The target is excinuclease ABC subunit C from Cytophagales.

Target sequence: MPYSVYILFSPSLKKFYKGHTSDIEKRMQYHNGGHEDFTRKGIPWTLCWHTTKATKGEAMKLEMKLKNLTNKRLIDLMLKYHEDLTTEGQEIISGLMTSWPA

Starting nanobody (VHH), numbered sequentially along the chain: EVQLVESGGGLVQAGGSLGLSCSASGLTFSNSLMGWYRQAPGKQREFVARILGGGFSKYADTVKGRFTISRDNAKNTVYLQMNSLKPEDTAVYYCSSISFSSPEYWGQGTLVTVSS

The two are predicted to dock like this:
């Protein structure tokens, strides 16, 4: 069973959130429904980047790596693996790069 | 040292086409947001187009549908194909690059003159 590793962005908090899940669509609804304490204050969250791993263990390992990155390094990773960026993620990153800090 | 070198400018008749290119060195090109800006005499510099390493691009409304930005990450080069040119497109065109933690870098510019 494949697992998704994902990166979300909150425009209001200007923060990224990293996680893994077996069902990305339901996990997004869970976050944006206010059911997770860590992410409630940043609603709405936009899916920026996601990839799949064959096992939960591989997904957890990647998630831990993403959580240890600074925002700059996280953005560099998403740009390196740009095939895993959503259209919304590309728009967000482009906007961050052009408005940082004006 | 970052260097951006534009080429391809020149004189072209209204309705014509011109292709610009910008060679980049001294930066991690695939992670850089590359762009084109232009400045006509006596006017403020204005955004034309920009492109991410994966190809996501944006355009100023004034050039949408006429100009196409593209990039070749293997050649560290960004391009601007300009079609259906108008006299109002006459300007010095500048290549730019942004990484998240660096200031904007600029080329010296290439002049495009569109005659009626």
């Amino acid at each position: 069973m494949p697992y998704s590793v994902y990166i979300l962005f909150s425009p209001s908090l200007k923060k990224f959130y990293k996680g893994h899940t077996s069902d990305i669509e339901k996990r997004m609804q869970y976050h944006n429904g206010g059911h997770e304490d860590f992410t409630r204050k940043g609603i709405p969250w936009t899916l920026c980047w996601h990839t799949t791993k064959a096992t939960k263990g591989e997904a957890m390992k990647l998630e831990m790596k993403l959580k240890n990155l600074t925002n700059k390094r996280l953005i560099d990773l998403m740009l390196k693996y740009h095939e895993d960026l959503t259209t919304e993620g590309q728009e967000i990153i482009s906007g961050l790069m052009t408005s940082w800090p004006a | 040292e970052v260097q951006l070198v534009e080429s391809g400018g020149g004189l072209v008749q209204a309705g014509g086409s011109l292709g610009l290119s910008c060679s980049a060195s001294g930066l991690t090109f695939s992670n850089s947001l590359m762009g084109w800006y232009r400045q006509a005499p006596g006017k403020q510099r204005e955004f034309v187009a920009r492109i991410l390493g994966g190809g996501f691009s944006k355009y100023a409304d004034t050039v949408k549908g006429r100009f196409t930005i593209s990039r070749d990450n293997a050649k560290n080069t960004v391009y601007l194909q300009m079609n259906s040119l108008k006299p109002e497109d006459t300007a010095v065109y500048y290549c730019s690059s942004i990484s998240f933690s660096s200031p904007e870098y600029w080329g010296q510019g290439t002049l495009v003159t569109v005659s009626s």

All structures and binding outcomes described here come from computation, not from experimental measurement.

## Mutant 1: p.Gly53His/p.Phe56Glu

Both mutations lie in CDR2 of the starting nanobody, the initial reference. Gly53 grazes target His82, while Phe56 rests against target Gln90, Glu91 and Ser94 and forms a backbone hydrogen bond with Gln90. Predicted affinity decreases, and the mutations are dropped. No reliable binding mode emerges. Glutamate may be repelled by target Glu91, although its effect cannot be separated from that of the histidine.

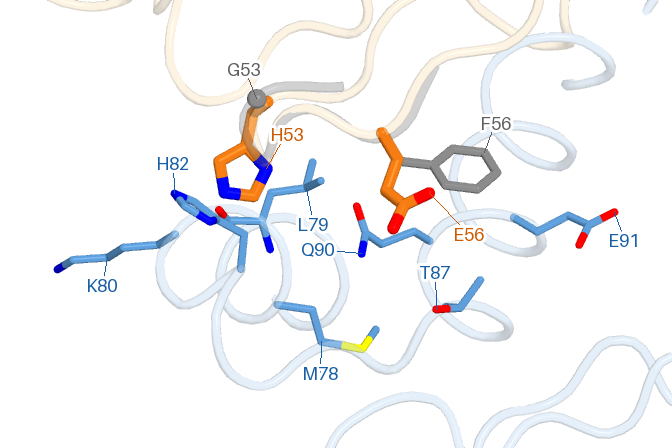
The p.Gly53His/p.Phe56Glu mutant is overlaid on the reference pose, with old side chains gray, new ones orange, and target residues, including His82, Gln90 and Glu91, blue. Dashes in these pictures mark polar contacts in a single prediction; the text counts only contacts that most of the models share.

## Mutant 2: p.Ile98His

Ile98 in CDR3 lies against Met97 on a target helix. Its replacement by histidine is computed to be unfavorable, so isoleucine stays. The mutant cannot be placed with confidence. A polar imidazole ring is probably a poorer partner for the methionine than a branched hydrocarbon.

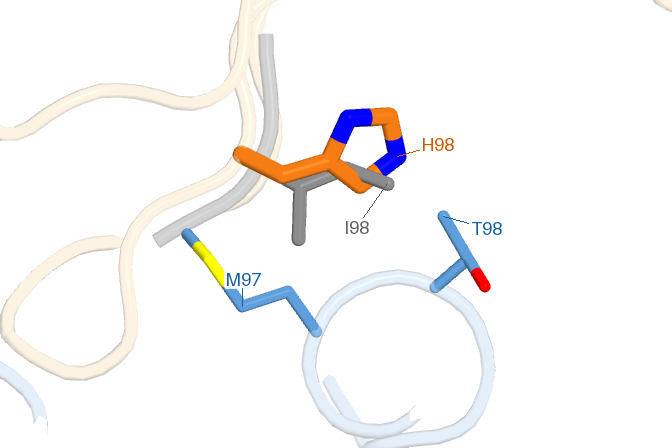
The p.Ile98His mutation is shown beside target Met97 and Thr98.

## Mutant 3: p.Arg50Tyr/p.Gly53Ser

In CDR2, Arg50 contacts target Thr98, and Gly53 sits at the edge of target His82. This mutant is a poorer predicted binder and is set aside. Its position on the target is uncertain. A rigid tyrosine may fail to reproduce the flexible reach of arginine, but the serine could also contribute.

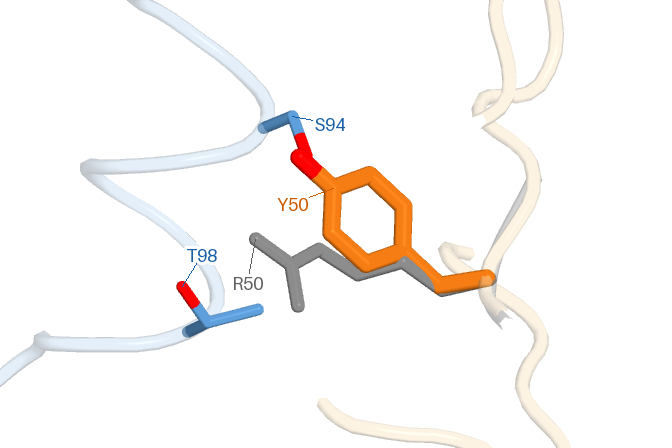
The p.Arg50Tyr mutation is overlaid on the reference pose near target Ser94 and Thr98.

## Mutant 4: p.Asn31Asp/p.Gly54Arg

Asn31 in CDR1 brushes target Asp76, Leu79, Lys80 and Met97, and Gly54 in CDR2 lightly meets target His82 and Gln90. The pair is expected to reduce affinity and is not kept. With no dependable model of the complex, the cause is open: aspartate may be repelled by target Asp76, or arginine may be too large for its site.

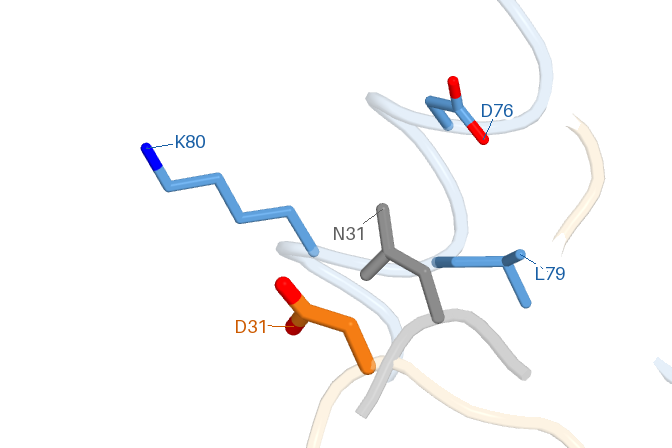
The p.Asn31Asp mutation appears with target Asp76, Leu79 and Lys80.

## Mutant 5: p.Leu52Tyr/p.Gly53Tyr

Tyrosines replace adjacent CDR2 residues: Leu52, which leans on target Gln90 and Ser94, and Gly53, which skims target His82. Predicted affinity falls, leaving the reference unchanged. The mutant has no well-defined binding geometry. Neighboring aromatic rings may add more bulk than fits against the target helices.

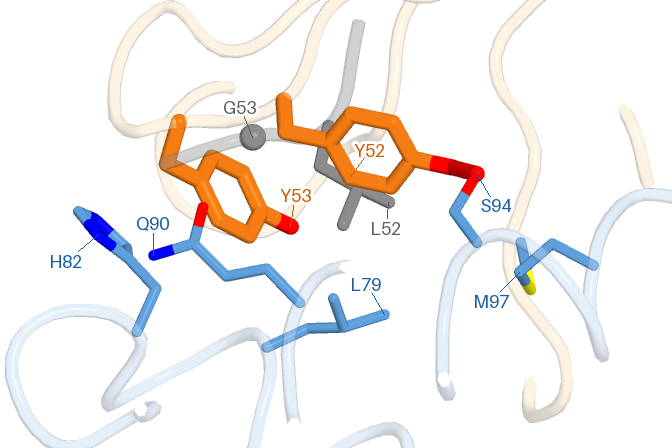
Target Leu79, His82, Gln90 and Ser94 are drawn around p.Leu52Tyr/p.Gly53Tyr.

## Mutant 6: p.Asn31His/p.Ser99Ala

Both original residues make only marginal contact, CDR1 Asn31 with target Asp76, Leu79, Lys80 and Met97, and CDR3 Ser99 with target Met97. The combination is computed to be unfavorable and is discarded. No trustworthy pose results, and the faint original contacts do not explain the loss.

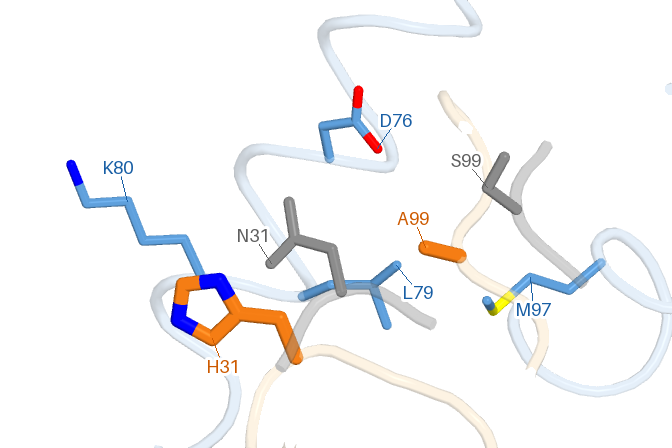
The p.Asn31His/p.Ser99Ala pair is shown with target Asp76, Leu79, Lys80 and Met97.

## Mutant 7: p.Leu33Asn/p.Leu52Gln

Leu33 in CDR1 sits against target Met97, and Leu52 in CDR2 against target Gln90 and Ser94. Exchanging both for amides gives a poorer predicted binder, so the leucines remain. The bound arrangement is unresolved. Loss of nonpolar surface at either site is a plausible cause, since amides are costly to bury without hydrogen-bond partners.

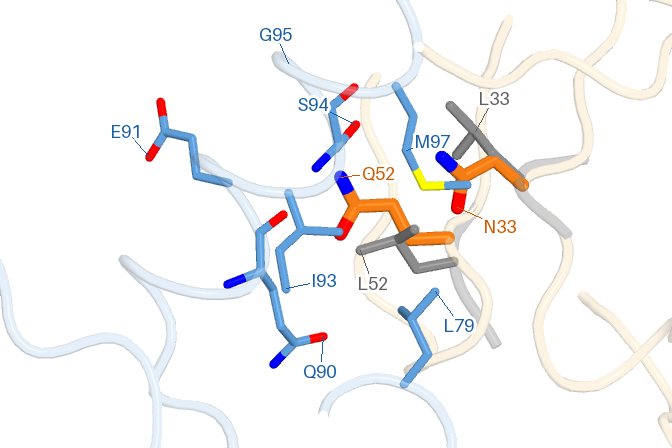
The p.Leu33Asn/p.Leu52Gln mutant is overlaid on the reference pose beside target Gln90, Ser94 and Met97.

## Mutant 8: p.Asn31Asp/p.Leu52Met

Binder Asn31 lies loosely beside target Asp76, Leu79, Lys80 and Met97, while binder Leu52 contacts target Gln90 and Ser94. Predicted affinity decreases, and neither mutation is retained. The prediction settles on no clear pose. Aspartate at position 31, shared with mutant 4, again suggests charge repulsion, though the more flexible methionine may also fit less well.

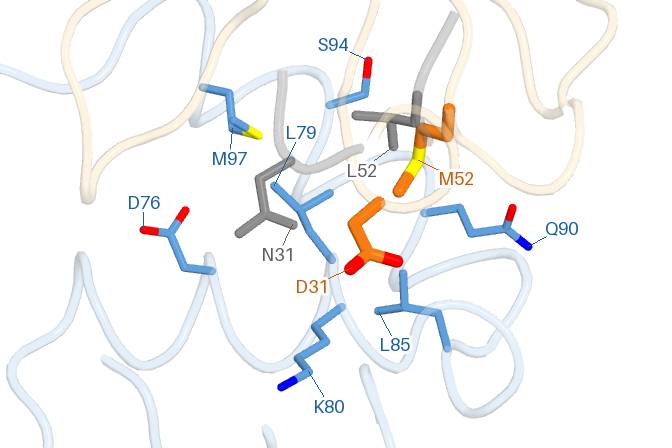
The p.Asn31Asp/p.Leu52Met pair appears near target Asp76, Lys80, Gln90 and Ser94.

## Mutant 9: p.Gly54Asp/p.Phe56Trp

Within CDR2, Gly54 just reaches target His82 and Gln90, and Phe56 covers target Gln90, Glu91 and Ser94. These mutations are expected to reduce affinity and are dropped. New contacts cannot be assigned reliably. The larger indole may fit poorly on the helix, or aspartate may be unwelcome in a loop facing target Glu91.

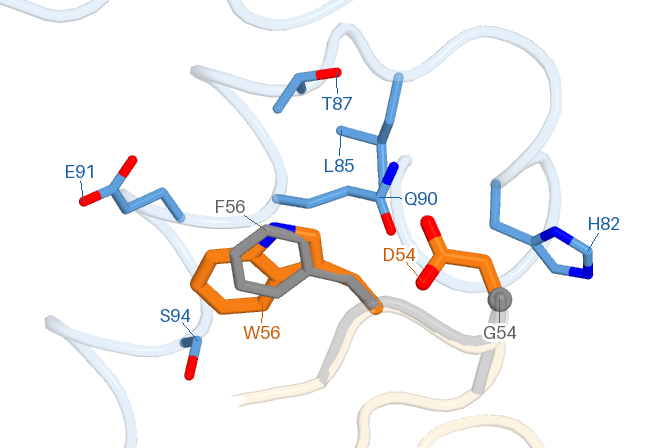
The p.Gly54Asp/p.Phe56Trp mutant is overlaid on the reference pose with target His82, Gln90, Glu91 and Ser94.

## Mutant 10: p.Phe56Ile

Binder Phe56, which spans target Gln90, Glu91 and Ser94 and has a backbone hydrogen bond to Gln90, is changed alone. The substitution is computed to be unfavorable, and phenylalanine stays. The modelled complex is unreliable. Because isoleucine is also nonpolar, the size and flat shape of the phenyl ring probably matter beyond hydrophobicity.

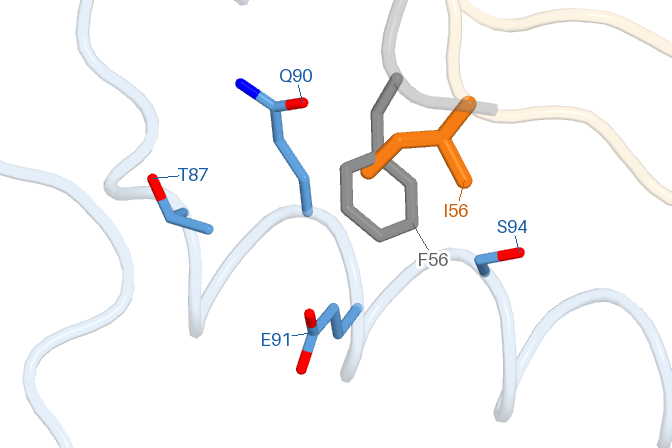
Target Thr87, Gln90, Glu91 and Ser94 are drawn around p.Phe56Ile.

## Mutant 11: p.Phe100Val

Phe100 in CDR3 contacts Lys72, Ile75, Met97 and Trp100 of the target. With valine in its place, predicted affinity increases greatly, and this mutant becomes the reference. Val100 still meets target Lys72, Ile75 and Met97 but no longer reaches the tryptophan. The contacts alone do not explain the gain; a compact side chain may let the loop settle more easily into this largely nonpolar site.

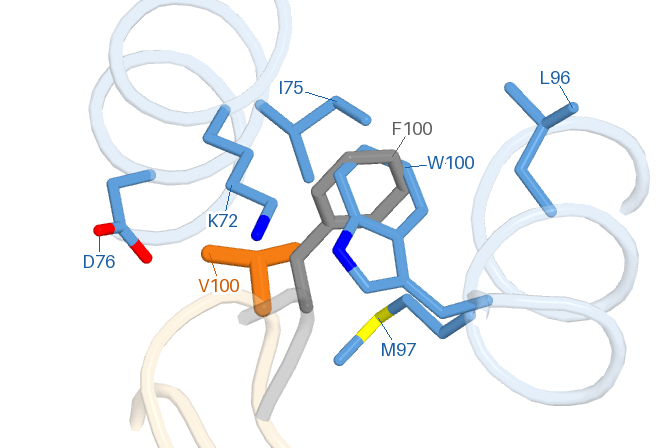
The p.Phe100Val mutation is shown among target Lys72, Ile75, Met97 and Trp100.

## Mutant 12: p.Asn31Leu/p.Gly54Ser

In the new reference, CDR1 Asn31 rests on target Leu79, and CDR2 Gly54 grazes target His82 and Gln90. The pair is expected to enhance affinity and joins Val100 in the reference.

Leu31 lies against target Asp76, Leu79 and Lys80, while Ser54 contacts target His82 and hydrogen-bonds to Gln90. Elsewhere, binder Lys58 gains a salt bridge with target Glu91. Broader nonpolar contact and the new polar bonds may both help, but neither mutation can be credited alone.

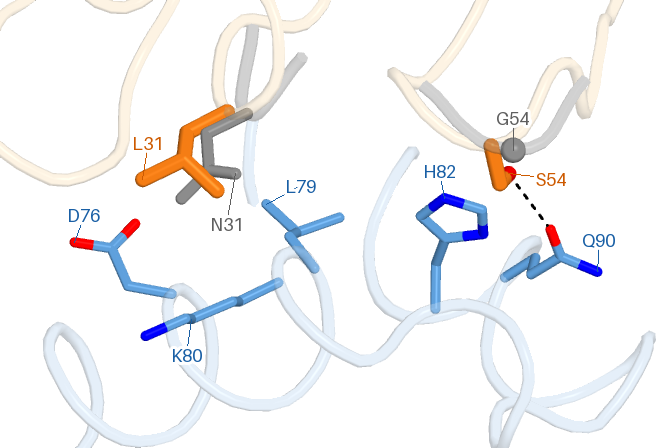
The p.Asn31Leu/p.Gly54Ser pair appears with target Asp76, Leu79, Lys80, His82 and Gln90.

## Mutant 13: p.Gly53Val/p.Ser57Thr

In CDR2, Gly53 brushes target His82, and Ser57 has no consistent target partner. Predicted affinity is essentially unchanged, so the reference stands.

Val53 reaches target Leu79 and His82, whereas Thr57 remains unengaged. Binder Leu52, Phe56 and Val100 gain contact with target Leu79, Ser94 and Trp100, respectively, while binder Leu31, Leu52 and Val100 lose target Lys80, Ser94 and Met97. These gains and losses may cancel.

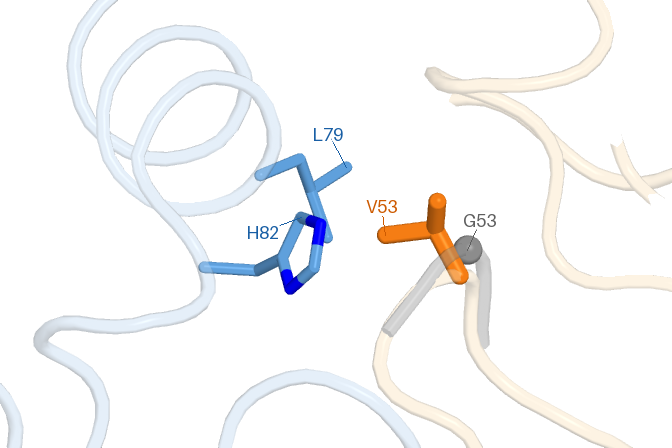
The p.Gly53Val mutation is shown beside target Leu79 and His82.

## Mutant 14: p.Arg50His/p.Phe56Leu

In the reference CDR2, Arg50 hydrogen-bonds to target Ser94 and contacts Thr98, and Phe56 lies on target Gln90 and Glu91. The mutant is a far poorer predicted binder and is discarded. It has no credible docked arrangement. Histidine may be too short to replace arginine, and leucine, like isoleucine earlier, lacks the flat phenyl face.

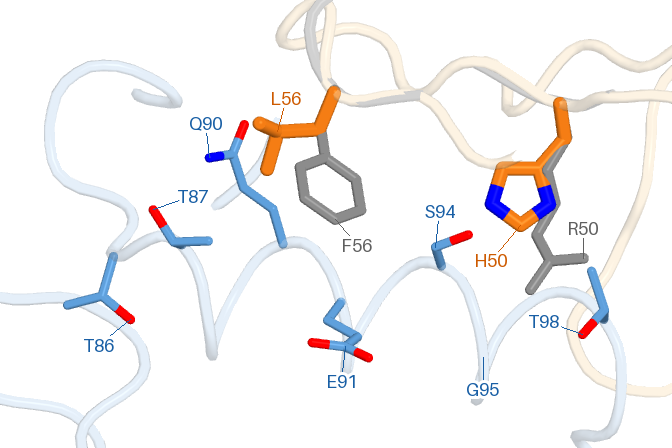
The p.Arg50His/p.Phe56Leu mutant is overlaid on the reference pose near target Gln90, Glu91, Ser94 and Thr98.

## Mutant 15: p.Phe56Met/p.Val100Asn

Binder Phe56 contacts target Gln90 and Glu91. Binder Val100 sits against target Lys72, Ile75 and Met97, with a backbone hydrogen bond to Lys72. Predicted affinity decreases sharply, and both mutations are dropped. The binding mode becomes uncertain. Asparagine is close to valine in size but polar, so it probably suits this site poorly, and losing the CDR2 ring may compound the effect.

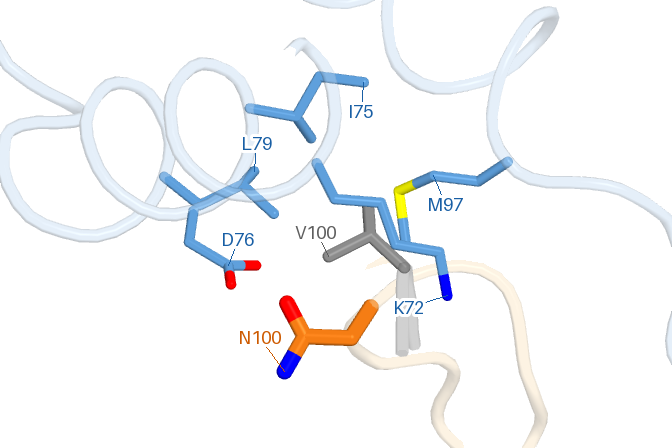
Target Lys72, Ile75 and Met97 are drawn around p.Val100Asn.

## Mutant 16: p.Gly53Val/p.Ser54Gly

In CDR2, Gly53 lightly meets target His82, while Ser54 contacts that histidine and hydrogen-bonds to target Gln90. The exchange is computed to be roughly neutral and is not adopted.

Val53 now rests on His82, and Gly54 only skims His82 and Gln90. Binder Leu33 gains target Ser94, binder Leu52 shifts from Ser94 to Leu79, and binder Phe56 forms a backbone hydrogen bond with Gln90. Binder Leu31 loses target Lys80, and Arg50 loses its hydrogen bond to target Ser94. Valine and these rearrangements may compensate for the missing serine, or the serine may contribute little.

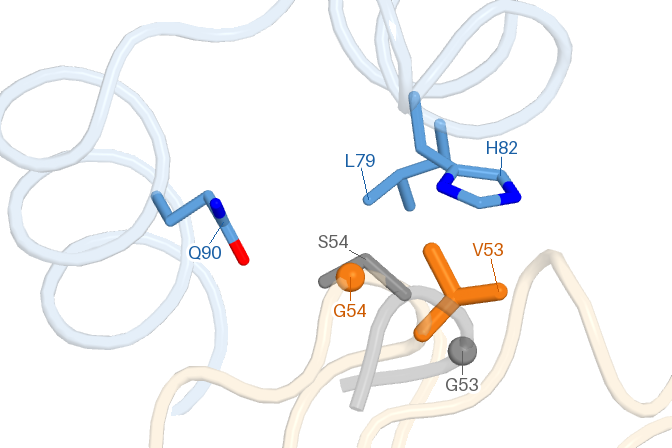
The p.Gly53Val/p.Ser54Gly pair appears with target Leu79, His82 and Gln90.

## Mutant 17: p.Val100Phe

This CDR3 reversion replaces Val100, which contacts target Lys72, Ile75 and Met97 and has a backbone hydrogen bond to Lys72. It is expected to reduce affinity, so valine stays. Phe100 touches the same residues plus target Trp100, and binder Leu52 gains target Leu79, but the hydrogen bond is absent. Together with mutant 11, this suggests that fit matters more here than added contact, perhaps because the ring displaces the loop backbone.

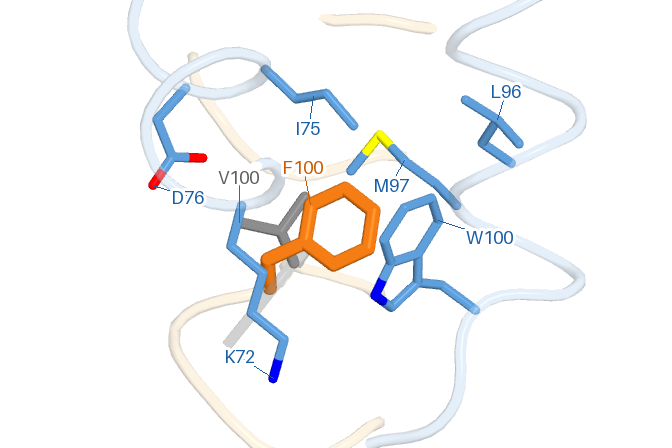
The p.Val100Phe mutation is shown among target Lys72, Ile75, Met97 and Trp100.

## Mutant 18: p.Leu33Pro/p.Phe56Trp

Leu33 in CDR1 leans on target Met97, and Phe56 in CDR2 on target Gln90 and Glu91. The pair is computed to be strongly unfavorable and is set aside. No convincing complex is obtained. Proline removes a backbone hydrogen-bond donor and may distort CDR1, while tryptophan, also present in mutant 9, may be oversized.

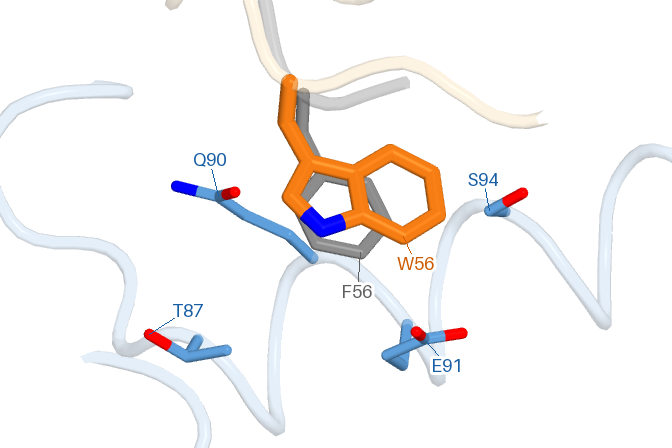
Target Thr87, Gln90, Glu91 and Ser94 are drawn around p.Phe56Trp.

## Mutant 19: p.Ser30Ile/p.Gly53Val

Ser30 in CDR1 makes no lasting target contact, and Gly53 in CDR2 grazes target His82. The mutant is a better predicted binder and becomes the reference.

Val53 sits against target Leu79 and His82, whereas Ile30 only brushes target Leu79 and Lys80. Binder Leu52, Ser54 and Phe56 gain packing with target Leu79, Gln90 and Ser94, respectively. Binder Leu31 and Ile98 lose target Lys80 and Thr98, and the hydrogen bond from Arg50 to target Ser94 disappears. Nonpolar side chains gathering around Leu79 may explain the gain. Val53 brings no net benefit in mutants 13 and 16, which points to Ile30 or the combination, but neither mutation is tested alone.

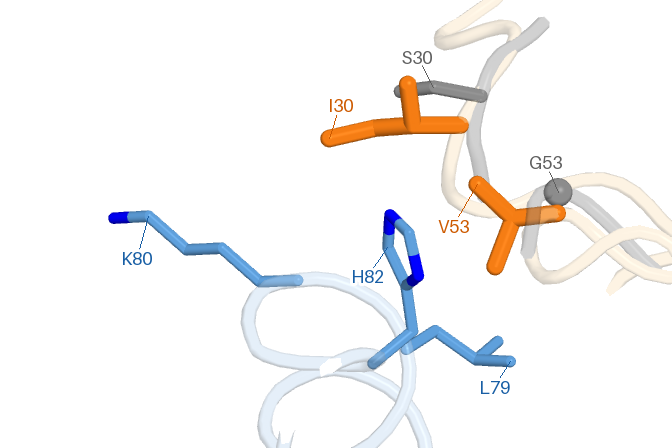
The p.Ser30Ile/p.Gly53Val pair appears with target Leu79, Lys80 and His82.

## Final design and target preferences

The best design is mutant 19, which carries p.Ser30Ile/p.Asn31Leu/p.Gly53Val/p.Gly54Ser/p.Phe100Val relative to the start. It is a far better predicted binder than the starting nanobody, and its interface is modelled with confidence.

Final sequence: EVQLVESGGGLVQAGGSLGLSCSASGLTFILSLMGWYRQAPGKQREFVARILVSGFSKYADTVKGRFTISRDNAKNTVYLQMNSLKPEDTAVYYCSSISVSSPEYWGQGTLVTVSS

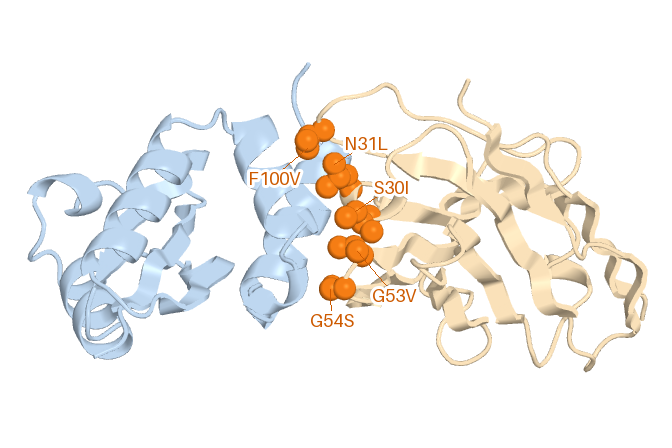
The whole final complex is shown with the target pale blue, the binder pale orange, and side chains that differ from the start as orange spheres.

The predictions favor aliphatic side chains across much of this helical site. The clearest preference is for compact valine over phenylalanine at binder position 100, which in the final design meets target Lys72, Ile75 and Trp100. Binder Leu33 and Ile98 cover target Met97. Binder Leu31, Leu52 and Val53 surround target Leu79, with Ile30 at the margin, although support for this cluster comes from paired mutations.

Along the more polar stretch, the predictions favor keeping binder Phe56 over target Gln90, Glu91 and Ser94, and binder Arg50 beside target Thr98. Every mutant lacking Phe56 has lower predicted affinity, though only isoleucine is tested alone there. A small, neutral hydrogen-bonding residue such as serine suits binder position 54, next to target His82 and Gln90, without appearing essential.

The predictions disfavor phenylalanine at binder position 100 and histidine at 98. Less certainly, because these changes occur in pairs, they also argue against polar replacements at 33, 52 and 100, aspartate or histidine at 31, charged residues at 54, bulky rings at 52 and 53, and proline at 33.